Biochemist: The target is an EF-hand domain-containing protein from unclassified Leptolyngbyaceae.

Target sequence: MLEEENLLQIIHRRLSADAQARLSYLRQRNEDGEITEMEHQELLNYVGRVEQQDVERTEALVRLAQVRGVELREFLENGEYL

Starting antibody Fv: VH: QVQLQESGPGLVAPSQSLSITCTVSGFSLSSTRVNWVRQPPGKGLEWLGMISKLGLGYYNSALKSRLSISKDNSKSQVFLKMNSLHTDDTARYYCARQEYFSLRYWGQGTTVTVSS VL: DIVLTQSPASLSASVGETVTITCRASGNSLALLAWYQQKQGKSPQLLVYYADSLADGVPSRFSGSGSGTQYSLKINSLQPDDFGSYYCQHNYPTSTFGGGTKLEIK

Structure prediction before any mutation:
């Protein structure tokens, strides 16, 4: 049961609201062509953190499906997890 | 409906660079991952790399020094660039949309021949 | 990087037979493994994802199985349309393909 609790903790991990807002701002600056060099480096750091969290979340979801004995397709019926 | 189409140069000389464009329709590049795969004549499939939803490139480690993958979400285009071509780079090049950790939708591929 | 060892490299079988193709991973693939069929001159087509989930439109005589480092594709009651090449793929977080299996009908 501790294993399942640890998996759920990883699955629910998110950037803080402030970090998510900052990331959204930086992405918009980049798309608009106004991003500074300093801001672009900050954007790359956030993208790296988000991608790593997505990898960890994906592994945790697959392991949780195995722990619960459910098929991955039905467990991940909402393909937007991935 | 989901479609991908590759467009490349056909014939390229050794030591030059290869540029291939994958034009997509029926989905947004900001919400999905697109992979590049090649197949030399008579041989198996070789994964080249992938561009993530947020624009981060992942590459086959054996080819990483020569590869660059980028995209333009507003043009619905993904780009593959490979430098320092060898005749062994002769292959059919595919782009494919990732879904559920698999490549569900494939382009028809474009053949690139590397020859003098 | 995960390395996939696919076997056999080639296989001949008669219509109506059942065949099994295997894919061994150098590390735990977490069942994030797919199977593809490729007919000569065509793009690959997805058969199985998540090791055992059939893609839409794939006949039920195809089935995938496995976990950890051992995975299989089984084709029951072979039909003439089933010959071609088959590939396994691990896709997490980077990707690799198996070496392929050429299935020829006797």
């Amino acid at each position: 049961m501790l294993e399942e609790e640890n998996l759920l903790q990883i699955i629910h991990r998110r950037l803080s609201a402030d970090a998510q807002a900052r990331l959204s701002y930086l992405r918009q600056r980049n798309e608009d062509g106004e991003i500074t060099e300093m801001e672009h480096q900050e954007l790359l750091n956030y993208v790296g953190r988000v991608e790593q969290q997505d990898v960890e979340r994906t592994e945790a979801l697959v392991r949780l499906a195995q722990v619960r004995g459910v098929e991955l397709r039905e467990f991940l019926e909402n393909g937007e997890y991935l | 409906q989901v479609q991908l189409q590759e467009s490349g140069p056909g014939l390229v000389a050794p030591s030059q660079s290869l540029s291939i464009t994958c034009t997509v329709s029926g989905f947004s590049l900001s919400s999905t991952r697109v992979n590049w795969v090649r197949q030399p004549p008579g041989k198996g499939l070789e994964w080249l790399g992938m561009i993530s939803k947020l624009g981060l490139g992942y590459y086959n480690s054996a080819l990483k020094s020569r590869l660059s993958i980028s995209k333009d979400n507003s043009k619905s285009q993904v780009f593959l660039k490979m430098n320092s071509l060898h005749t062994d780079d002769t292959a059919r090049y595919y782009c494919a949309r990732q879904e559920y950790f698999s490549l569900r939708y494939w382009g028809q591929g474009t053949t690139v021949t590397v020859s003098s | 990087d995960i390395v996939l060892t696919q076997s056999p490299a080639s296989l001949s079988a008669s219509v109506g037979e059942t065949v099994t193709i295997t894919c061994r991973a150098s590390g735990n693939s977490l069942a994030l493994l797919a199977w593809y069929q490729q007919k000569q001159g065509k793009s690959p087509q997805l058969l199985v994802y998540y090791a055992d989930s059939l893609a839409d439109g794939v006949p039920s005589r195809f089935s995938g199985s496995g976990s950890g480092t051992q995975y299989s594709l089984k084709i029951n009651s072979l039909q003439p349309d089933d010959f071609g090449s088959y590939y396994c793929q691990h896709n997490y977080p980077t990707s690799t393909f198996g070496g392929g299996t050429k299935l020829e009908i006797k």

All structures and binding changes here are computed predictions, not measurements.

Numbering each chain sequentially, what does VH L56Y do?

Structural biologist: Predicted affinity increases sharply, making this mutant the incumbent. In CDR-H2, Leu56 touches only target Glu51, whereas tyrosine also reaches Val47. The broader ring probably covers more of the helix surface. Nearby, VH Tyr58 gains packing against Glu51, and VL Tyr92 trades a hydrogen bond to the target's Val55 backbone for one to its Asp54.

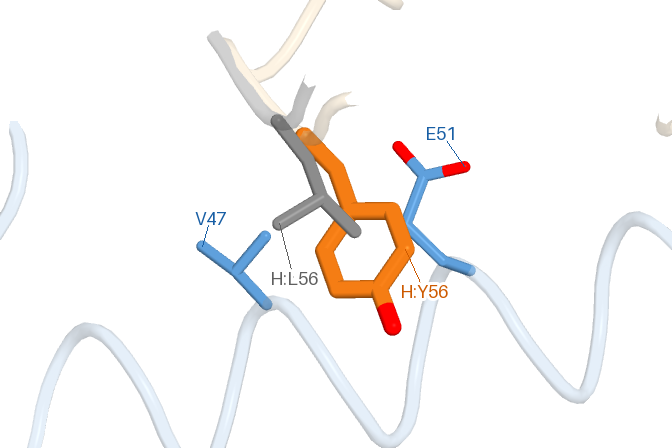
VH L56Y beside target Val47 and Glu51, with the old side chain gray, the new one orange and target residues blue. Throughout, dashed lines are the polar contacts of just the one model drawn; the text counts only contacts that most of the models share.

Biochemist: How about VL Y50F with D52N?

Structural biologist: It underperforms in silico. In CDR-L2, Phe50 still lies against target Leu72, Arg73 and Leu76 but lacks the hydroxyl that bonds to Glu77. Asn52 removes a negative charge near target Glu71, and VL Tyr49 picks up a bond to Glu77, yet these apparently fail to compensate.

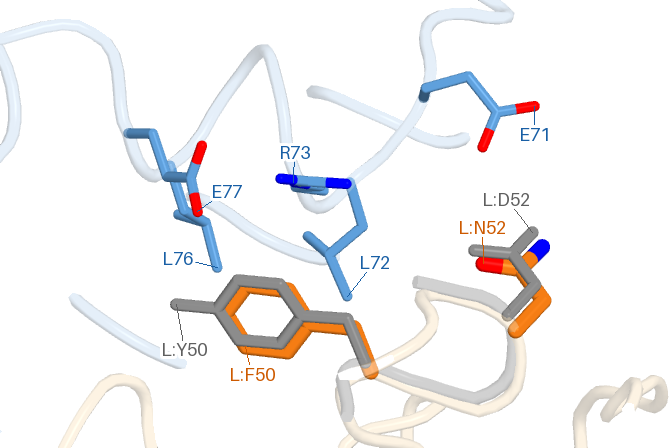
VL Y50F and D52N with target Glu71, Leu72, Arg73, Leu76 and Glu77.

Biochemist: And VH S52F and Y58D with VL Y92F?

Structural biologist: Predicted affinity is far lower, and the complex cannot be modelled reliably. In the incumbent, VH Ser52 and Tyr58 both hydrogen-bond to target Glu51. The mutant removes both donors and introduces an acid near that glutamate, a plausible cause. VL Tyr92 also gives up its hydroxyl, so the effects are entangled.

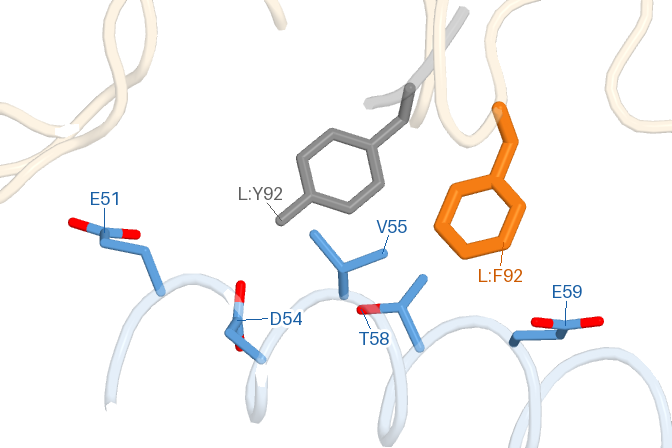
VL Y92F with target Asp54, Val55, Thr58 and Glu59.

Biochemist: What about VH F101T with VL L32V and S53Y?

Structural biologist: Predicted affinity decreases steeply, with no dependable binding geometry. Phe101 in CDR-H3 spans target Thr58 and Leu76, and Leu32 in CDR-L1 meets Val62. Shortening both may leave hydrophobic gaps, while tyrosine adds bulk where Ser53 only brushes target Arg73.

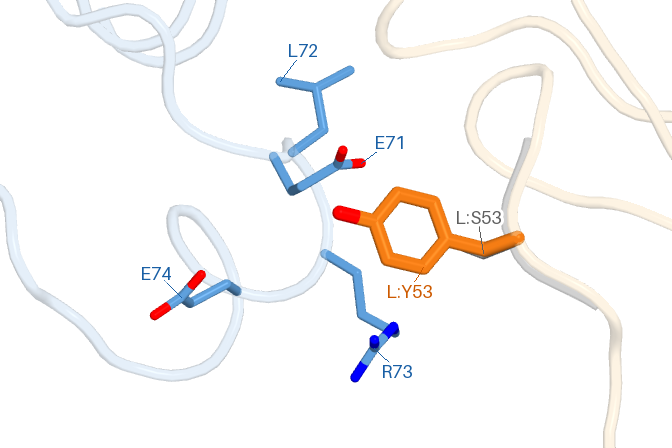
VL S53Y, overlaid on the incumbent's pose, near target Glu71, Leu72, Arg73 and Glu74.

Biochemist: What happens with VH F101H and VL Y92D?

Structural biologist: This mutant underperforms badly in silico, and its placement is uncertain. Histidine is a more polar partner for target Leu76 than phenylalanine. In CDR-L3, aspartate replaces a ring resting on target Val55 and Thr58, and could repel the target's Asp54.

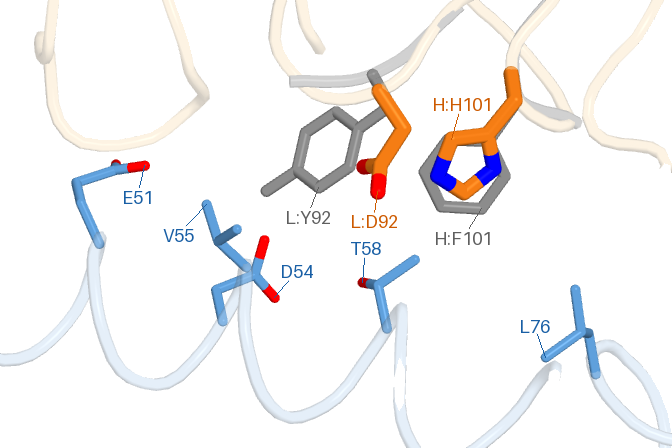
VH F101H and VL Y92D, overlaid on the incumbent's pose, with target Asp54, Val55, Thr58 and Leu76.

Biochemist: Suppose we combine VH F101L with VL A31V and Y92A?

Structural biologist: Predicted affinity is much lower. Leu101 keeps target Thr58 but loses Leu76, and Ala92 merely grazes Val55. The Fv shifts: VL Val31 meets target Glu59 and Val62, and VH Arg33 pairs with Glu51, but VH Tyr56 and Tyr58 lose interactions with that glutamate. The two replaced rings may help hold the original orientation.

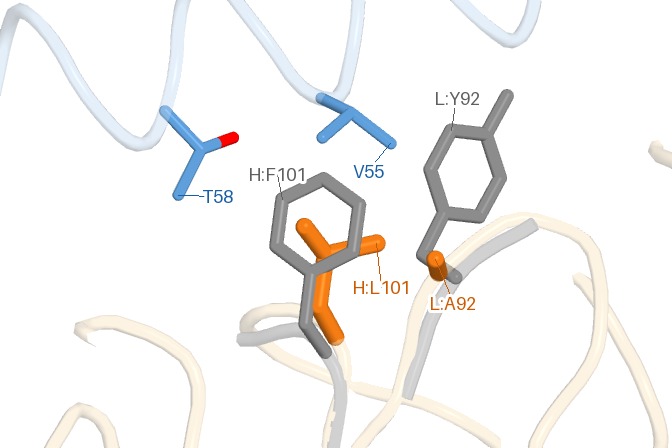
VH F101L and VL Y92A near target Val55 and Thr58, with the previous binder overlaid on the new pose.

Biochemist: How does VH L54A with Y56Q fare?

Structural biologist: There is a large decrease in predicted affinity, and no trustworthy complex emerges. VH Leu54 normally nestles against target Arg27, Val47 and Val50, with Tyr56 also covering Val47. A methyl group and a polar amide probably cover this largely hydrophobic patch poorly.

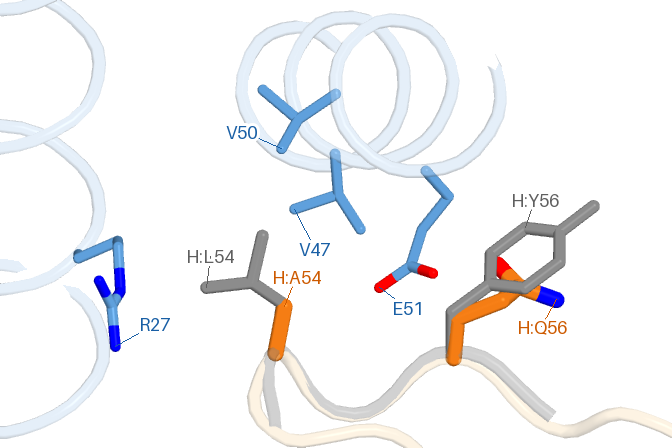
VH L54A and Y56Q, overlaid on the incumbent's pose, with target Arg27, Val47, Val50 and Glu51.

Biochemist: And VH S52K with VL N28D and L32W?

Structural biologist: It underperforms heavily in silico, with no settled orientation. Lysine could in principle pair with target Glu51, but may be too long for serine's place. Tryptophan may likewise crowd target Val62. VL Asn28 has only marginal contact with target Arg63, so there is less to lose there.

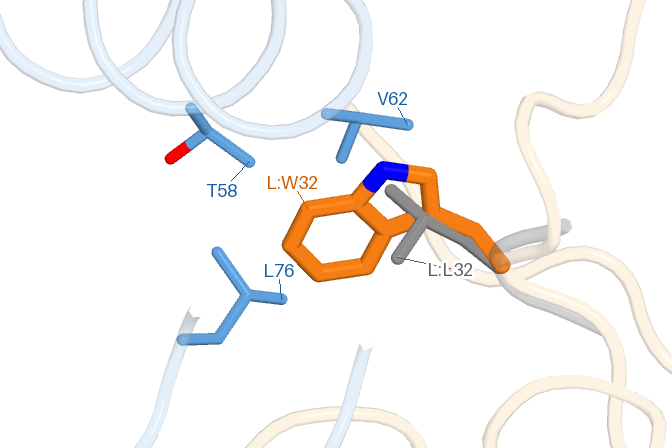
VL L32W, overlaid on the incumbent's pose, with target Thr58, Val62 and Leu76.

Biochemist: What comes of VH Y58F with VL P93N?

Structural biologist: Predicted affinity is far lower, and the docking becomes unreliable. Phe58 cannot hydrogen-bond to target Glu51, while Asn93 puts a polar group where proline touches target Val55. Either could be responsible.

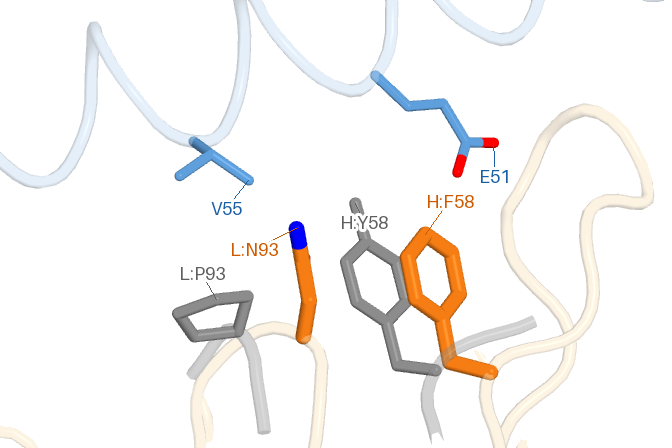
VH Y58F and VL P93N with target Glu51 and Val55.

Biochemist: How about VH S52I and Y100K with VL A31V?

Structural biologist: Predicted affinity decreases greatly, leaving no credible arrangement. Isoleucine cannot replace serine's bond to target Glu51. Lysine might attract target Glu77, but sacrifices the CDR-H3 ring lying against it. VL Ala31 scarcely reaches target Leu72, and the effect of enlarging it is unclear.

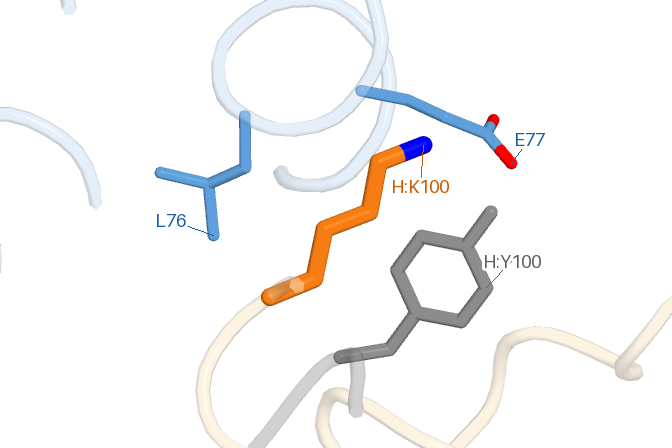
VH Y100K with target Leu76 and Glu77.

Biochemist: And VH L54S with VL S53R?

Structural biologist: The pair underperforms by a wide margin in silico, and the fit is unresolved. Serine offers little to target Val47 and Val50, which leucine covers, and arginine brings positive charge toward target Arg73. Both seem chemically mismatched.

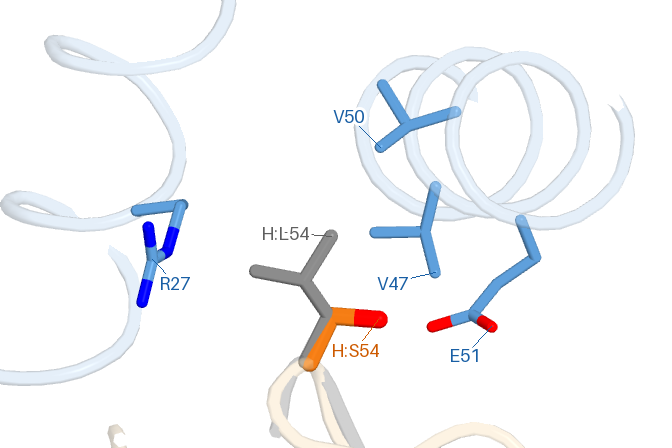
VH L54S, overlaid on the incumbent's pose, with target Arg27, Val47, Val50 and Glu51.

Biochemist: What does VH R33L do alone?

Structural biologist: Predicted affinity is much lower, with no convincing complex. Arg33 in CDR-H1 forms a salt bridge with target Asp54, which leucine cannot do. This mutation stands alone, so the position clearly matters, probably because positive charge suits this acidic face.

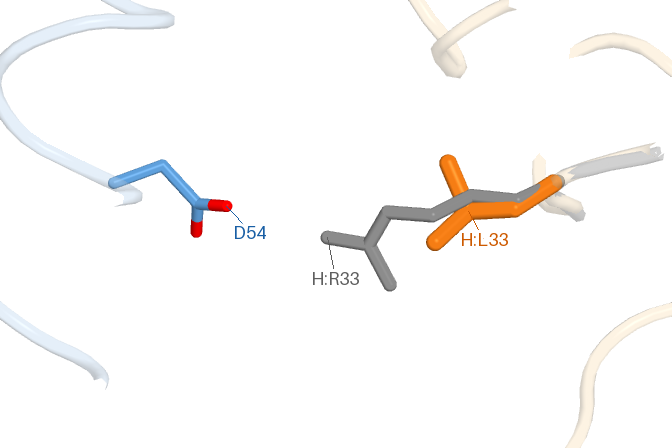
VH R33L, overlaid on the incumbent's pose, beside target Asp54.

Biochemist: What about VL Y49G with Y50F?

Structural biologist: Predicted affinity decreases. Tyr49, a framework residue, only skims target Arg73, and glycine makes no lasting contact. VL Ser53 now leans on Arg73, while VL Leu30 loses target Arg63. Phe50 retains its packing but again forfeits the Glu77 hydrogen bond, a loss common to both Y50F mutants.

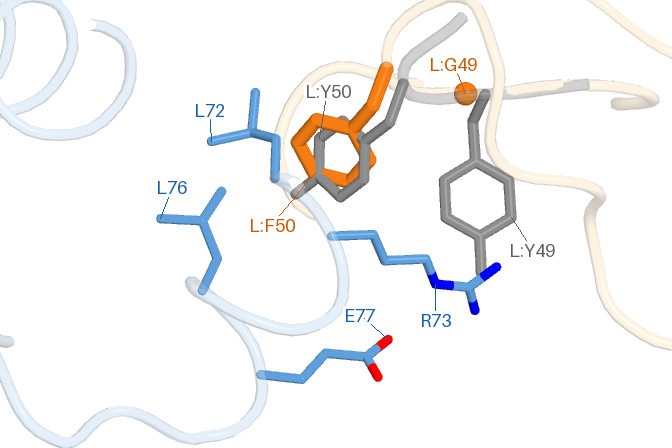
VL Y49G and Y50F with target Leu72, Arg73, Leu76 and Glu77.

Biochemist: And VL Y49G with L30T?

Structural biologist: This one outperforms the incumbent in silico and replaces it. In CDR-L1, Leu30 touches target Glu59, Val62 and Arg63, whereas threonine keeps only Val62. Gly49 stays clear of the target, and VL Tyr50 gains packing against Glu77. Removing its bulky neighbor may let Tyr50 settle, but the contacts don't fully explain the gain, and neither mutation can take sole credit.

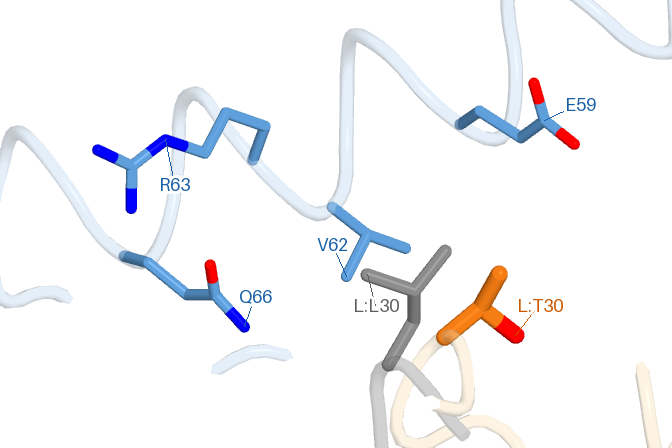
VL L30T with target Glu59, Val62, Arg63 and Gln66.

Biochemist: What happens with VL N91V, Y92F and P93F?

Structural biologist: Predicted affinity is higher, so this becomes the incumbent. Phe92 keeps target Val55 and Thr58 and adds Glu59. Phe93 extends proline's Val55 contact to target Asp54 and Thr58. Neither residue at VL 91 touches the target consistently. Adjacent rings plausibly cover the helix better, though the three mutations aren't separated. Y92F, part of an earlier setback, is evidently acceptable in this setting.

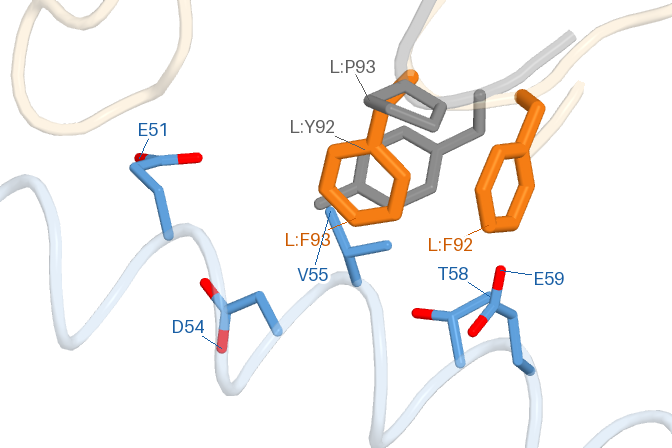
VL Y92F and P93F with target Asp54, Val55, Thr58 and Glu59.

Biochemist: How do VH S52P and L54F fare with VL Y50W?

Structural biologist: They underperform markedly in silico. Pro52 loses the bond to target Glu51, and VH Phe54 keeps Arg27 but leaves Val47 and Val50. VH Tyr56 also slips off Glu51, and VL Leu32 off Val62. Trp50 preserves tyrosine's contacts, including the Glu77 hydrogen bond, so suspicion falls on CDR-H2.

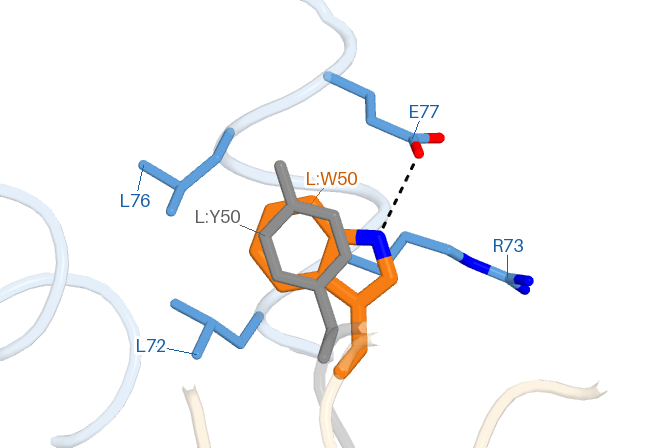
VL Y50W with target Leu72, Arg73, Leu76 and Glu77.

Biochemist: And VH L54V with VL S53D?

Structural biologist: Predicted affinity is lower. Asp53 turns serine's hydrogen bond with target Arg73 into a salt bridge, and VH Arg33 regains its bridge to target Asp54, which had lapsed in the incumbent. However, the shorter VH Val54 misses target Val47, and VL Leu32 moves from Val62 to Leu72. The lost packing may outweigh the charge pairs.

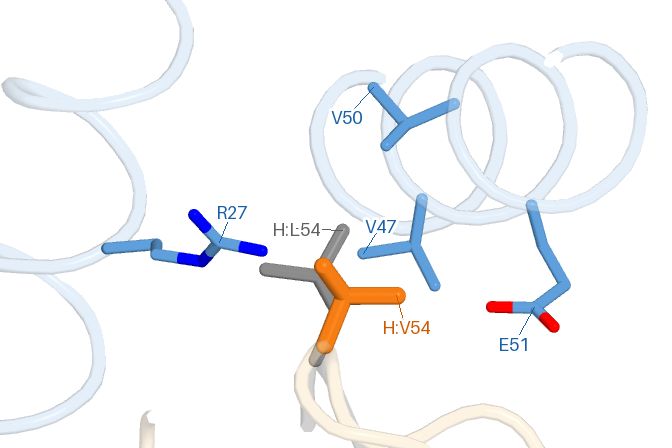
VH L54V with target Arg27, Val47, Val50 and Glu51.

Biochemist: What about VH Y58K with VL T30M?

Structural biologist: Predicted affinity decreases. Despite its complementary charge, Lys58 hardly reaches target Glu51, giving up tyrosine's hydrogen bond and packing. Met30 adds target Glu59 to its Val62 contact, but that doesn't rescue the pair.

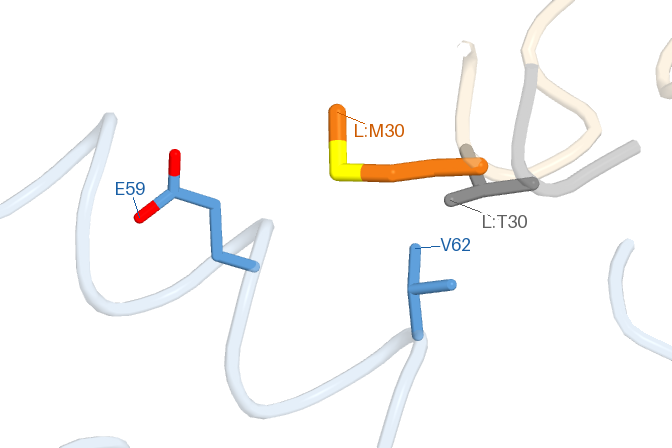
VL T30M with target Glu59 and Val62.

Biochemist: Which design comes out best overall?

Structural biologist: The one carrying VH L56Y and VL L30T, Y49G, N91V, Y92F and P93F. It far outperforms the start in silico, with a confidently modelled interface.

Final sequence: VH: QVQLQESGPGLVAPSQSLSITCTVSGFSLSSTRVNWVRQPPGKGLEWLGMISKLGYGYYNSALKSRLSISKDNSKSQVFLKMNSLHTDDTARYYCARQEYFSLRYWGQGTTVTVSS VL: DIVLTQSPASLSASVGETVTITCRASGNSTALLAWYQQKQGKSPQLLVGYADSLADGVPSRFSGSGSGTQYSLKINSLQPDDFGSYYCQHVFFTSTFGGGTKLEIK

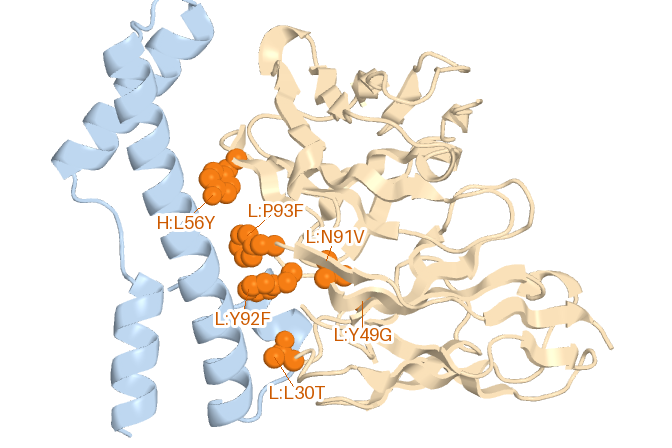
The final complex, with the target pale blue, the binder pale orange and side chains that differ from the start as orange spheres.

Biochemist: So what does this target want from a binder?

Structural biologist: The predictions favor hydrophobic coverage of its helices, with hydrogen-bond donors for its glutamates. In CDR-H2, that means Leu54 and Tyr56 over target Val47, and the Ser52 and Tyr58 hydroxyls on target Glu51. VH Arg33 is worth keeping, although its salt bridge is absent from the final model.

Rings are favored at VL 92 and 93 over target Val55 and Thr58, at VH 101 between Thr58 and Leu76, and at VH 100 against Glu77. VL 50 appears to need a ring that also donates a hydrogen bond to Glu77. VL Thr30 and Leu32 suit target Val62, and VL Ser53 suits Arg73.

The predictions argue against replacing VH Ser52, resizing VH Leu54, dropping the hydroxyls at VH 58 and VL 50, or trading interface rings for small or charged side chains. Most of that evidence comes from combined mutations, so only VH L56Y and R33L show the predicted effect of one position alone.